# A nanobody against uroporphyrin-III C-methyltransferase

A tryptophan on a surface loop is the landmark of this site on uroporphyrin-III C-methyltransferase from Bacillales. A second tryptophan lies nearby, and acidic and basic side chains surround the pair. Every structure and outcome below is computed, and none has been checked at the bench.

Target sequence: MVIQLKRIYEETEEKEGRRVLVDGVWPRGIAKDKAKVDEWARDVAPSKQLRQWFSHDPEKFDEFKEKYKQELEQNTEQAEALDQLKQTVREQNKQVTLVFAAKEETYNHARVLKEILDRQPKDS

Starting nanobody: EVQLVESGGGLVQPGRSLTLSCAASGFTVSNQIGGWYRQAPGKQRELVAAIDRDDIDYADSVKGRFTISRDNAKNSIYLQMNSLRPEDTALYYCAILYHKRVGGRYIPGRDYWGQGTQVTVSS

Co-folded model of the target and the binder:
Amino acid sequence: MVIQLKRIYEETEEKEGRRVLVDGVWPRGIAKDKAKVDEWARDVAPSKQLRQWFSHDPEKFDEFKEKYKQELEQNTEQAEALDQLKQTVREQNKQVTLVFAAKEETYNHARVLKEILDRQPKDS
Amino acid sequence: EVQLVESGGGLVQPGRSLTLSCAASGFTVSNQIGGWYRQAPGKQRELVAAIDRDDIDYADSVKGRFTISRDNAKNSIYLQMNSLRPEDTALYYCAILYHKRVGGRYIPGRDYWGQGTQVTVSS
């Protein structure tokens, strides 16, 4: 089972499992009933300052990744949200899709989250 | 019982202003996503403006002309519409996108919609 990433504006498919929105704000231009989001992990998202600095610049992605991981370790609300997201992934046997709004599908925060979630200790 | 009641619509000439109000009862609008949506004849409902904590978003077609605000003391959200154009003619709905917090998770709940207030911009 593989954790999937998908833009919220794309059509849903049957094999997506639990759809978890990982943006800090509700995506523009999509109604809640059409988005088919099962869970909103809004507090796991990068801080506003970090998001604005990054602006999805591929040249900044490695530095963004390190800064985002530091936020997730040091900020209480983000750390709690990450722990809950890890629990969701375990409960669903990795049948989870992280949904996001950004047009940049590779160099984004959802990719960083997938890397963290894929590296979870199996028996922790 | 939860209710959203819109008011402030009407017929106005192009270039004029209107203020829409949305009063909520049965729940508190603070910490929820509040929004104004509109539907013109023959078109799909579209987002006009949304407010979520300190984040505000506008449709490109209204940016600079419309302002959304929230008054927690009155449990209300507002839409100030300036420089109205015929293209703004629509039925305007207030909506609250409710999410229930369960531990560290936000679970989508029932959305709440008003019945709409008509705005007509005509010469």

Residues are numbered sequentially along each chain, without an antibody numbering scheme. Each variant is made from the current lead, the best design so far, and judged against it.

## CDR2 and CDR3 at the charged rim

What happens when Y98D puts an aspartate in place of a CDR3 tyrosine?

Prediction: The mutation is predicted to destabilize the complex and is not kept. Binder Tyr98 hydrogen-bonds through its backbone to target Lys32. Aspartate has the same backbone atoms, yet the variant cannot be placed reliably on the target, so the contacts leave the loss unexplained.

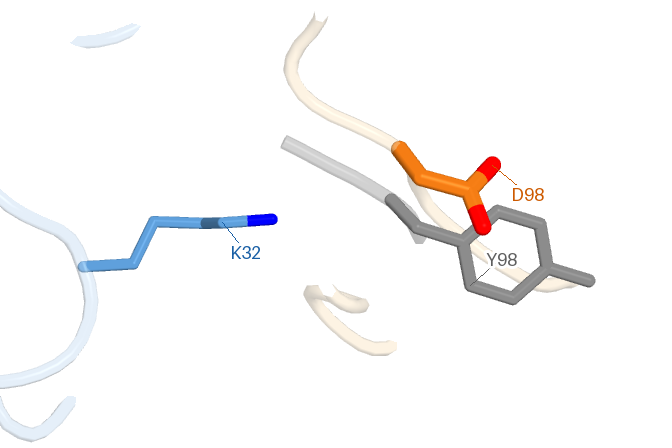
Y98D beside target Lys32, with the old side chain in gray, the new one in orange and the target in blue. These views use one predicted model apiece and draw its polar contacts as dashes; the description keeps to bonds found in a majority of the models.

How does a charge reversal in CDR2, R53D, fare?

Prediction: This variant is expected to be a weaker binder, and the starting design remains the lead. Binder Arg53 lies against target Arg42, despite their like charges, and forms a salt bridge with target Asp43. The variant has no dependable modelled arrangement, but aspartate would plausibly turn that bridge into a repulsion.

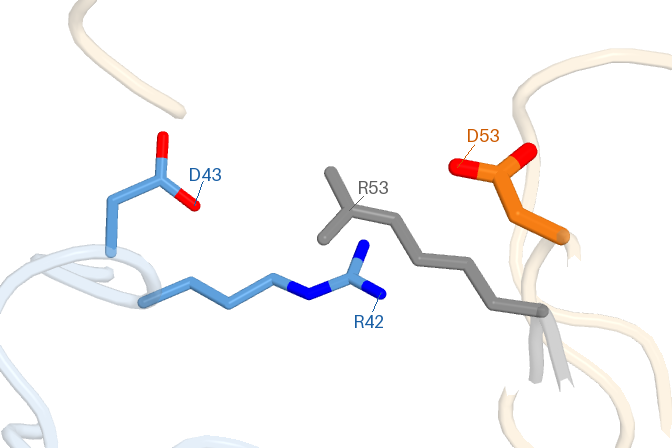
R53D with target Arg42 and Asp43.

And if Y106S trims a CDR3 ring down to a small hydroxyl side chain?

Prediction: The predicted effect is negative, so the tyrosine stays. Binder Tyr106 makes a backbone-to-backbone hydrogen bond with target Trp40, rests against Trp40 and Arg42, and hydrogen-bonds to Asp43. Where the variant sits is uncertain, though serine is probably too short to cover that surface or reach the aspartate.

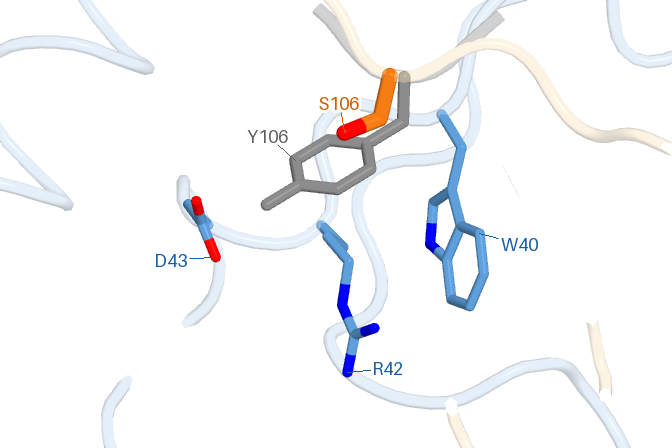
Y106S with target Trp40, Arg42 and Asp43.

## Along the CDR3 loop

What does G109I do by giving a CDR3 glycine a branched side chain?

Prediction: It is predicted to boost binding, and the variant becomes the current lead. Either residue hydrogen-bonds through its backbone to target Lys32, so the differences lie elsewhere. Binder Arg101 gains a salt bridge with target Asp43, and binder Pro108 meets target Glu39. Binder Tyr98 loses its bond to Lys32, and binder His99 leaves target Trp26. Like charges separate at binder Lys63 and target Arg28, but approach at binder Asp111 and target Asp33. Isoleucine may restrict a flexible loop to a more suitable shape.

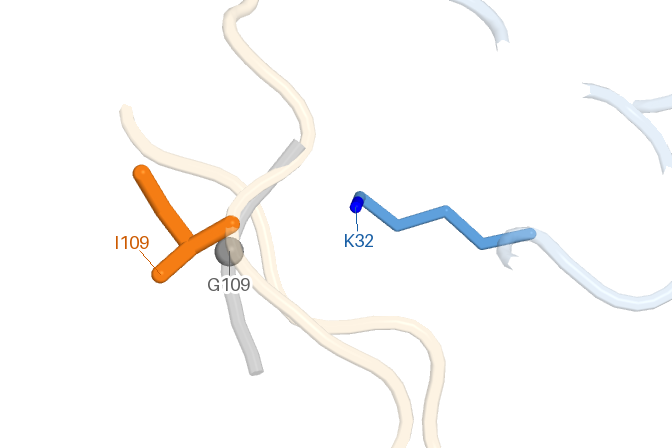
G109I next to target Lys32.

What about serine for another CDR3 glycine, G104S?

Prediction: Serine is predicted to stabilize the complex and is carried forward. Binder Gly104 only grazes target Gln84, whereas Ser104 settles against Ala81 on a target helix. That added contact may account for the gain in this version of the loop.

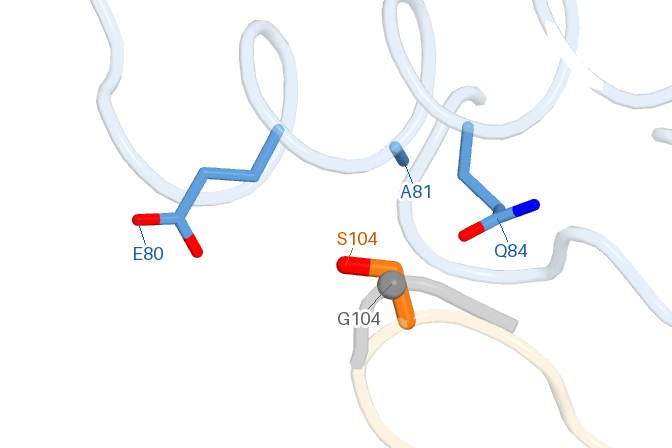
G104S with target Glu80, Ala81 and Gln84.

What follows when R105T and R110E replace two CDR3 arginines together?

Prediction: The pair is predicted to boost binding, and both enter the lead. Binder Arg105 lies against target Glu39 and Gln84 and forms a salt bridge with Glu39, but it also sits near the target's positive Arg18. Thr105 keeps the packing, avoids that repulsion, and hydrogen-bonds to Glu39 and the backbone of target Trp40. Binder Arg110 has no lasting contact, while Glu110 just reaches target Lys32.

Meanwhile, binder Ser104 shifts from target Ala81 to Glu80, binder Arg101 loses its bridge, and binder Pro108 leaves target Val37. The new hydrogen bonds and the reduced positive charge could both help, but neither mutation can be credited alone.

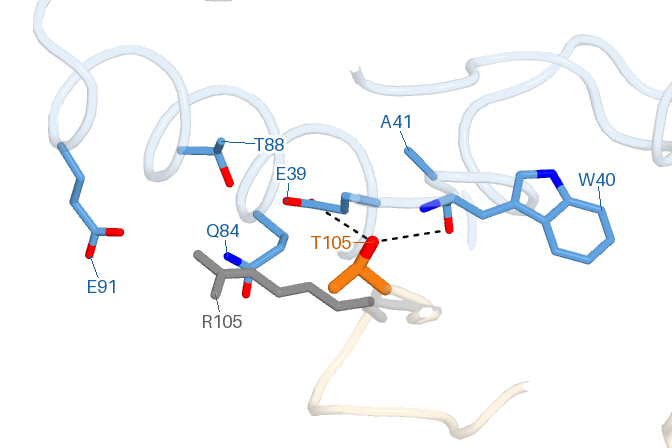
R105T with target residues including Glu39, Trp40 and Gln84.

## Around the target's tryptophans

How does the complex respond to H99I, an aliphatic side chain for a polar ring in CDR3?

Prediction: The variant is expected to be a stronger binder and takes over as the lead. Binder His99 and Ile99 both lie against target Trp40. With the partner unchanged, a reasonable inference is that isoleucine suits the indole surface better and has no polar atoms to bury.

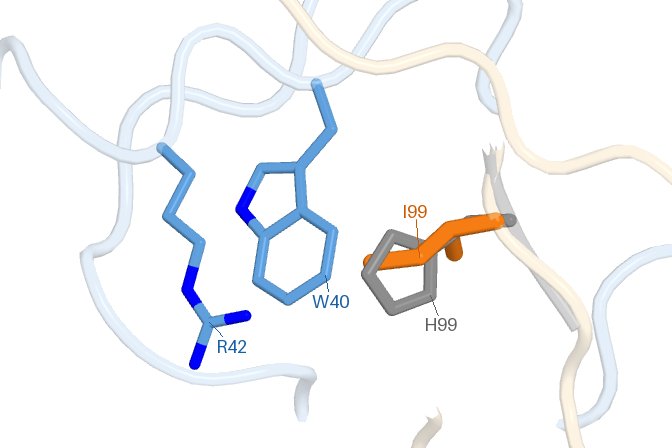
H99I with target Trp40 and Arg42.

Does removing a single carbon in CDR1, I33V, make a difference?

Prediction: The predicted effect is positive, and valine is kept. Like isoleucine, binder Val33 touches target Trp26 and Trp40. The salt bridge from binder Arg53 to target Asp43, seen in the starting design, also returns. The smaller side chain may let neighboring CDR2 seat more comfortably.

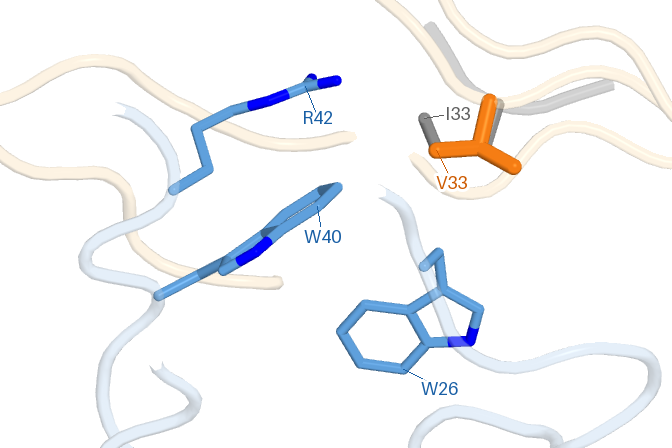
I33V with target Trp26, Trp40 and Arg42.

What if V33A shrinks that position further while P108F brings an aromatic ring into CDR3?

Prediction: Together they are predicted to diminish binding sharply, and neither is kept. In the lead, binder Val33 touches both target tryptophans, and binder Pro108 nestles among target Trp26, Lys32, Val37 and Glu39. Neither replacement holds a persistent contact. Binder Asp52 now meets target Val25, and binder Asp55 reaches target Lys48 and forms a salt bridge with Arg51, suggesting a shifted nanobody. Alanine may be too small, and phenylalanine may crowd the site or lack proline's rigidity, but their effects cannot be separated.

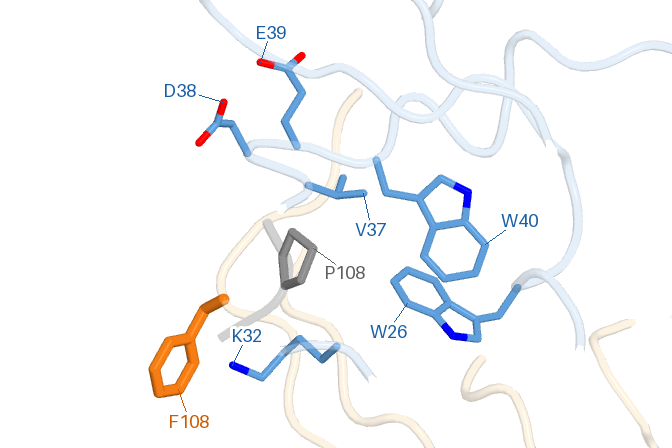
P108F with target residues including Trp26, Lys32, Val37 and Glu39.

## The CDR2 and CDR3 flanks

What comes of removing a CDR2 ring with Y58A?

Prediction: Predicted binding is about the same, and the lead stands. Binder Tyr58 only brushes target Arg28 by this stage, and alanine makes no regular contact, so there seems little to lose. The binder's framework Leu47 picks up target Gly29, and its Asp52 picks up target Val25.

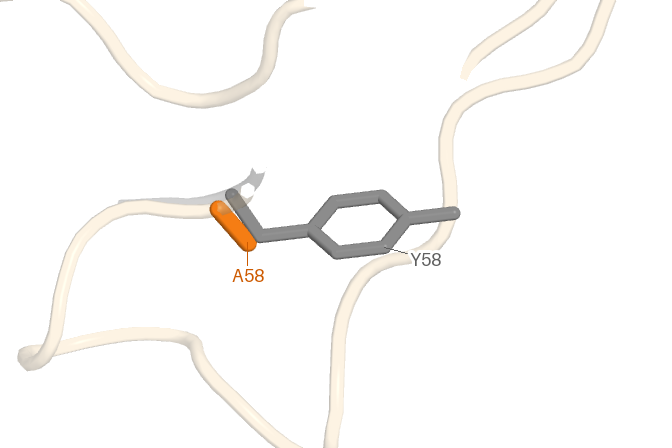
Y58A, with no target residue near enough to be drawn.

How does a negative charge in CDR3, I109D, compare with isoleucine?

Prediction: Aspartate is predicted to destabilize the complex, so isoleucine remains. Both make only glancing contact with target Lys32, and no salt bridge forms. Binder Leu97 gains contact with Lys32, and binder Tyr106 with target Asp43, but these additions do not explain the loss. An effect on loop shape is again possible.

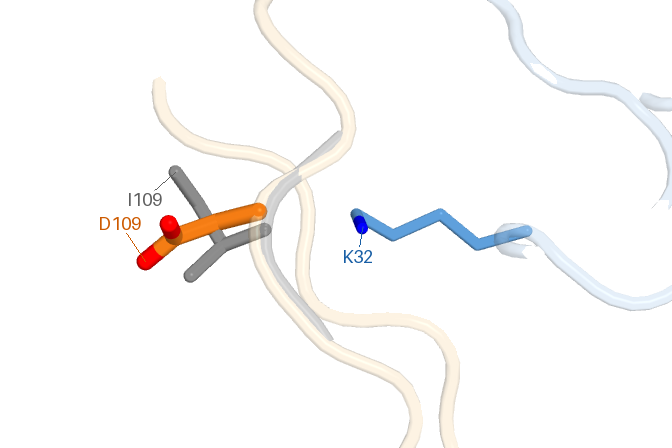
I109D beside target Lys32.

What happens in CDR3 when V102T is combined with the reversal S104G?

Prediction: The predicted effect is roughly neutral, and neither mutation is adopted. Binder position 102 stays largely clear of the target as valine or threonine. Binder Ser104 rests on target Glu80, whereas glycine skims Glu80, Ala81 and Gln84. Contacts also appear between binder Leu47 and target Gly29, and between binder Tyr106 and target Asp43.

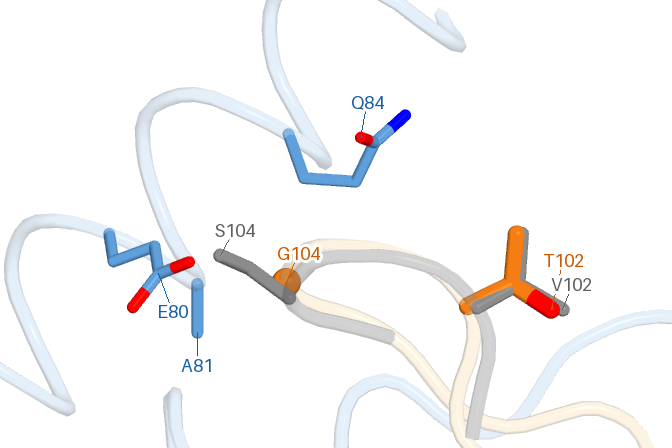
S104G and V102T with target Glu80, Ala81 and Gln84.

And S104G on its own?

Prediction: Binding is expected to change little, and the lead keeps serine. Glycine again trades the contact with target Glu80 for light touches along the helix. Serine's earlier advantage therefore seems to depend on its surroundings, which have since changed, including the adjacent binder residue 105.

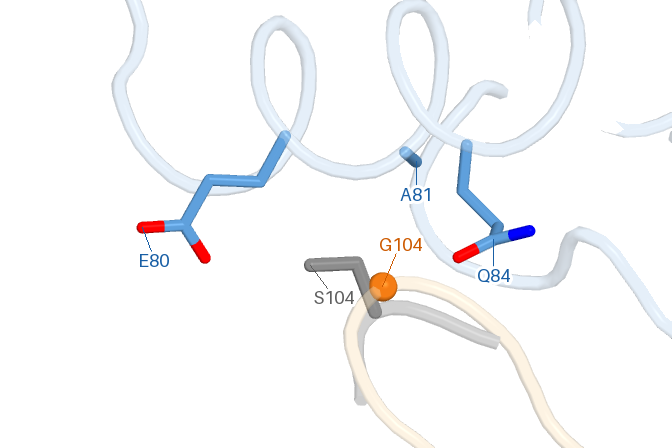
S104G with target Glu80, Ala81 and Gln84.

What does Y58I do by exchanging the CDR2 ring for a branched chain?

Prediction: The complex is predicted to be about as stable as before, leaving the lead unchanged. Isoleucine, like tyrosine, scarcely meets target Arg28. Together with the alanine variant, this suggests a tolerant position.

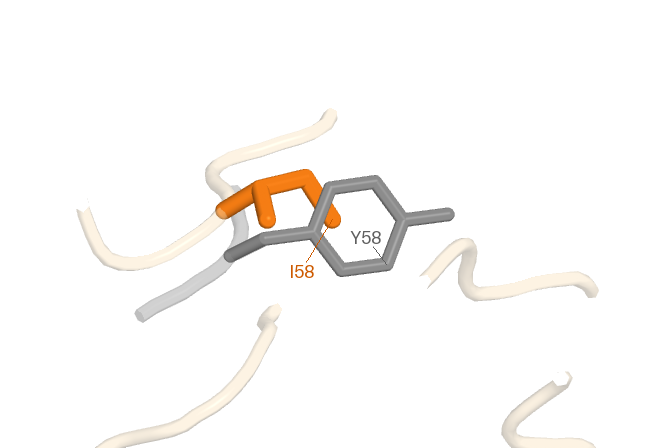
Y58I, with no target residue close enough to show.

How do two glutamines fare, R53Q in CDR2 and I109Q in CDR3?

Prediction: This variant is expected to be a weaker binder and is set aside. Binder Gln53 still lies against target Arg42 and removes the like-charge pairing, but it loses the salt bridge to target Asp43. Binder Gln109, like isoleucine, only grazes target Lys32, which binder Leu97 now contacts. The result agrees with the aspartate variants at both positions, though either glutamine could be responsible.

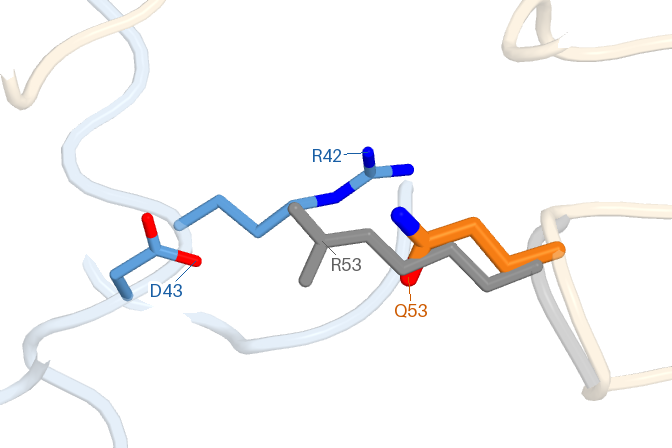
R53Q with target Arg42 and Asp43.

## The whole interface

The best design overall carries I33V, H99I, G104S, R105T, G109I and R110E. It is expected to be a far stronger binder than the start, and its interface is modelled with confidence.

Final nanobody: EVQLVESGGGLVQPGRSLTLSCAASGFTVSNQVGGWYRQAPGKQRELVAAIDRDDIDYADSVKGRFTISRDNAKNSIYLQMNSLRPEDTALYYCAILYIKRVGSTYIPIEDYWGQGTQVTVSS

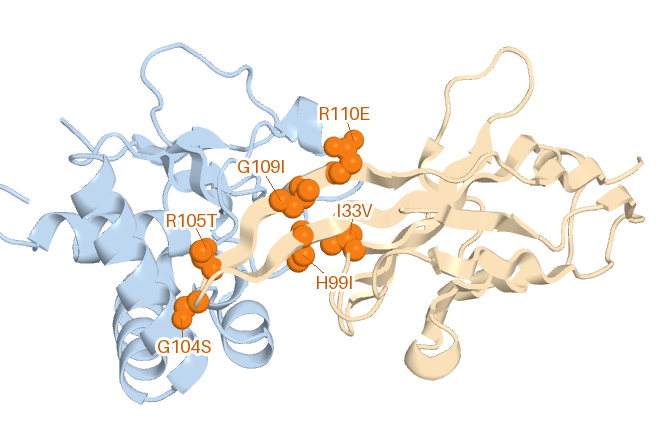
The final complex, with the target in pale blue, the binder in pale orange and side chains that differ from the start as orange spheres.

The predictions favor compact nonpolar side chains over target Trp26 and Trp40, supplied by binder Val33, Leu97, Ile99 and Pro108. Beside them, they favor hydrogen bonds to the target's Glu39 to Asp43 stretch, from an aromatic Tyr106 and a short polar Thr105, the latter assessed only together with Glu110. At the rim, the modelled charges pair up: binder Asp52 with target Arg42, binder Arg53 with target Asp43, and binder Asp57 with target Arg28. Isoleucine is preferred at binder position 109 despite little direct contact, while positions 58, 102 and, in the final loop, 104 accept the replacements tried.

The predictions argue against aspartate at binder positions 53, 98 or 109, serine at 106, and paired glutamines at 53 and 109. They argue most strongly against combining alanine at 33 with phenylalanine at 108, which gives up both positions' contacts with the target's tryptophans.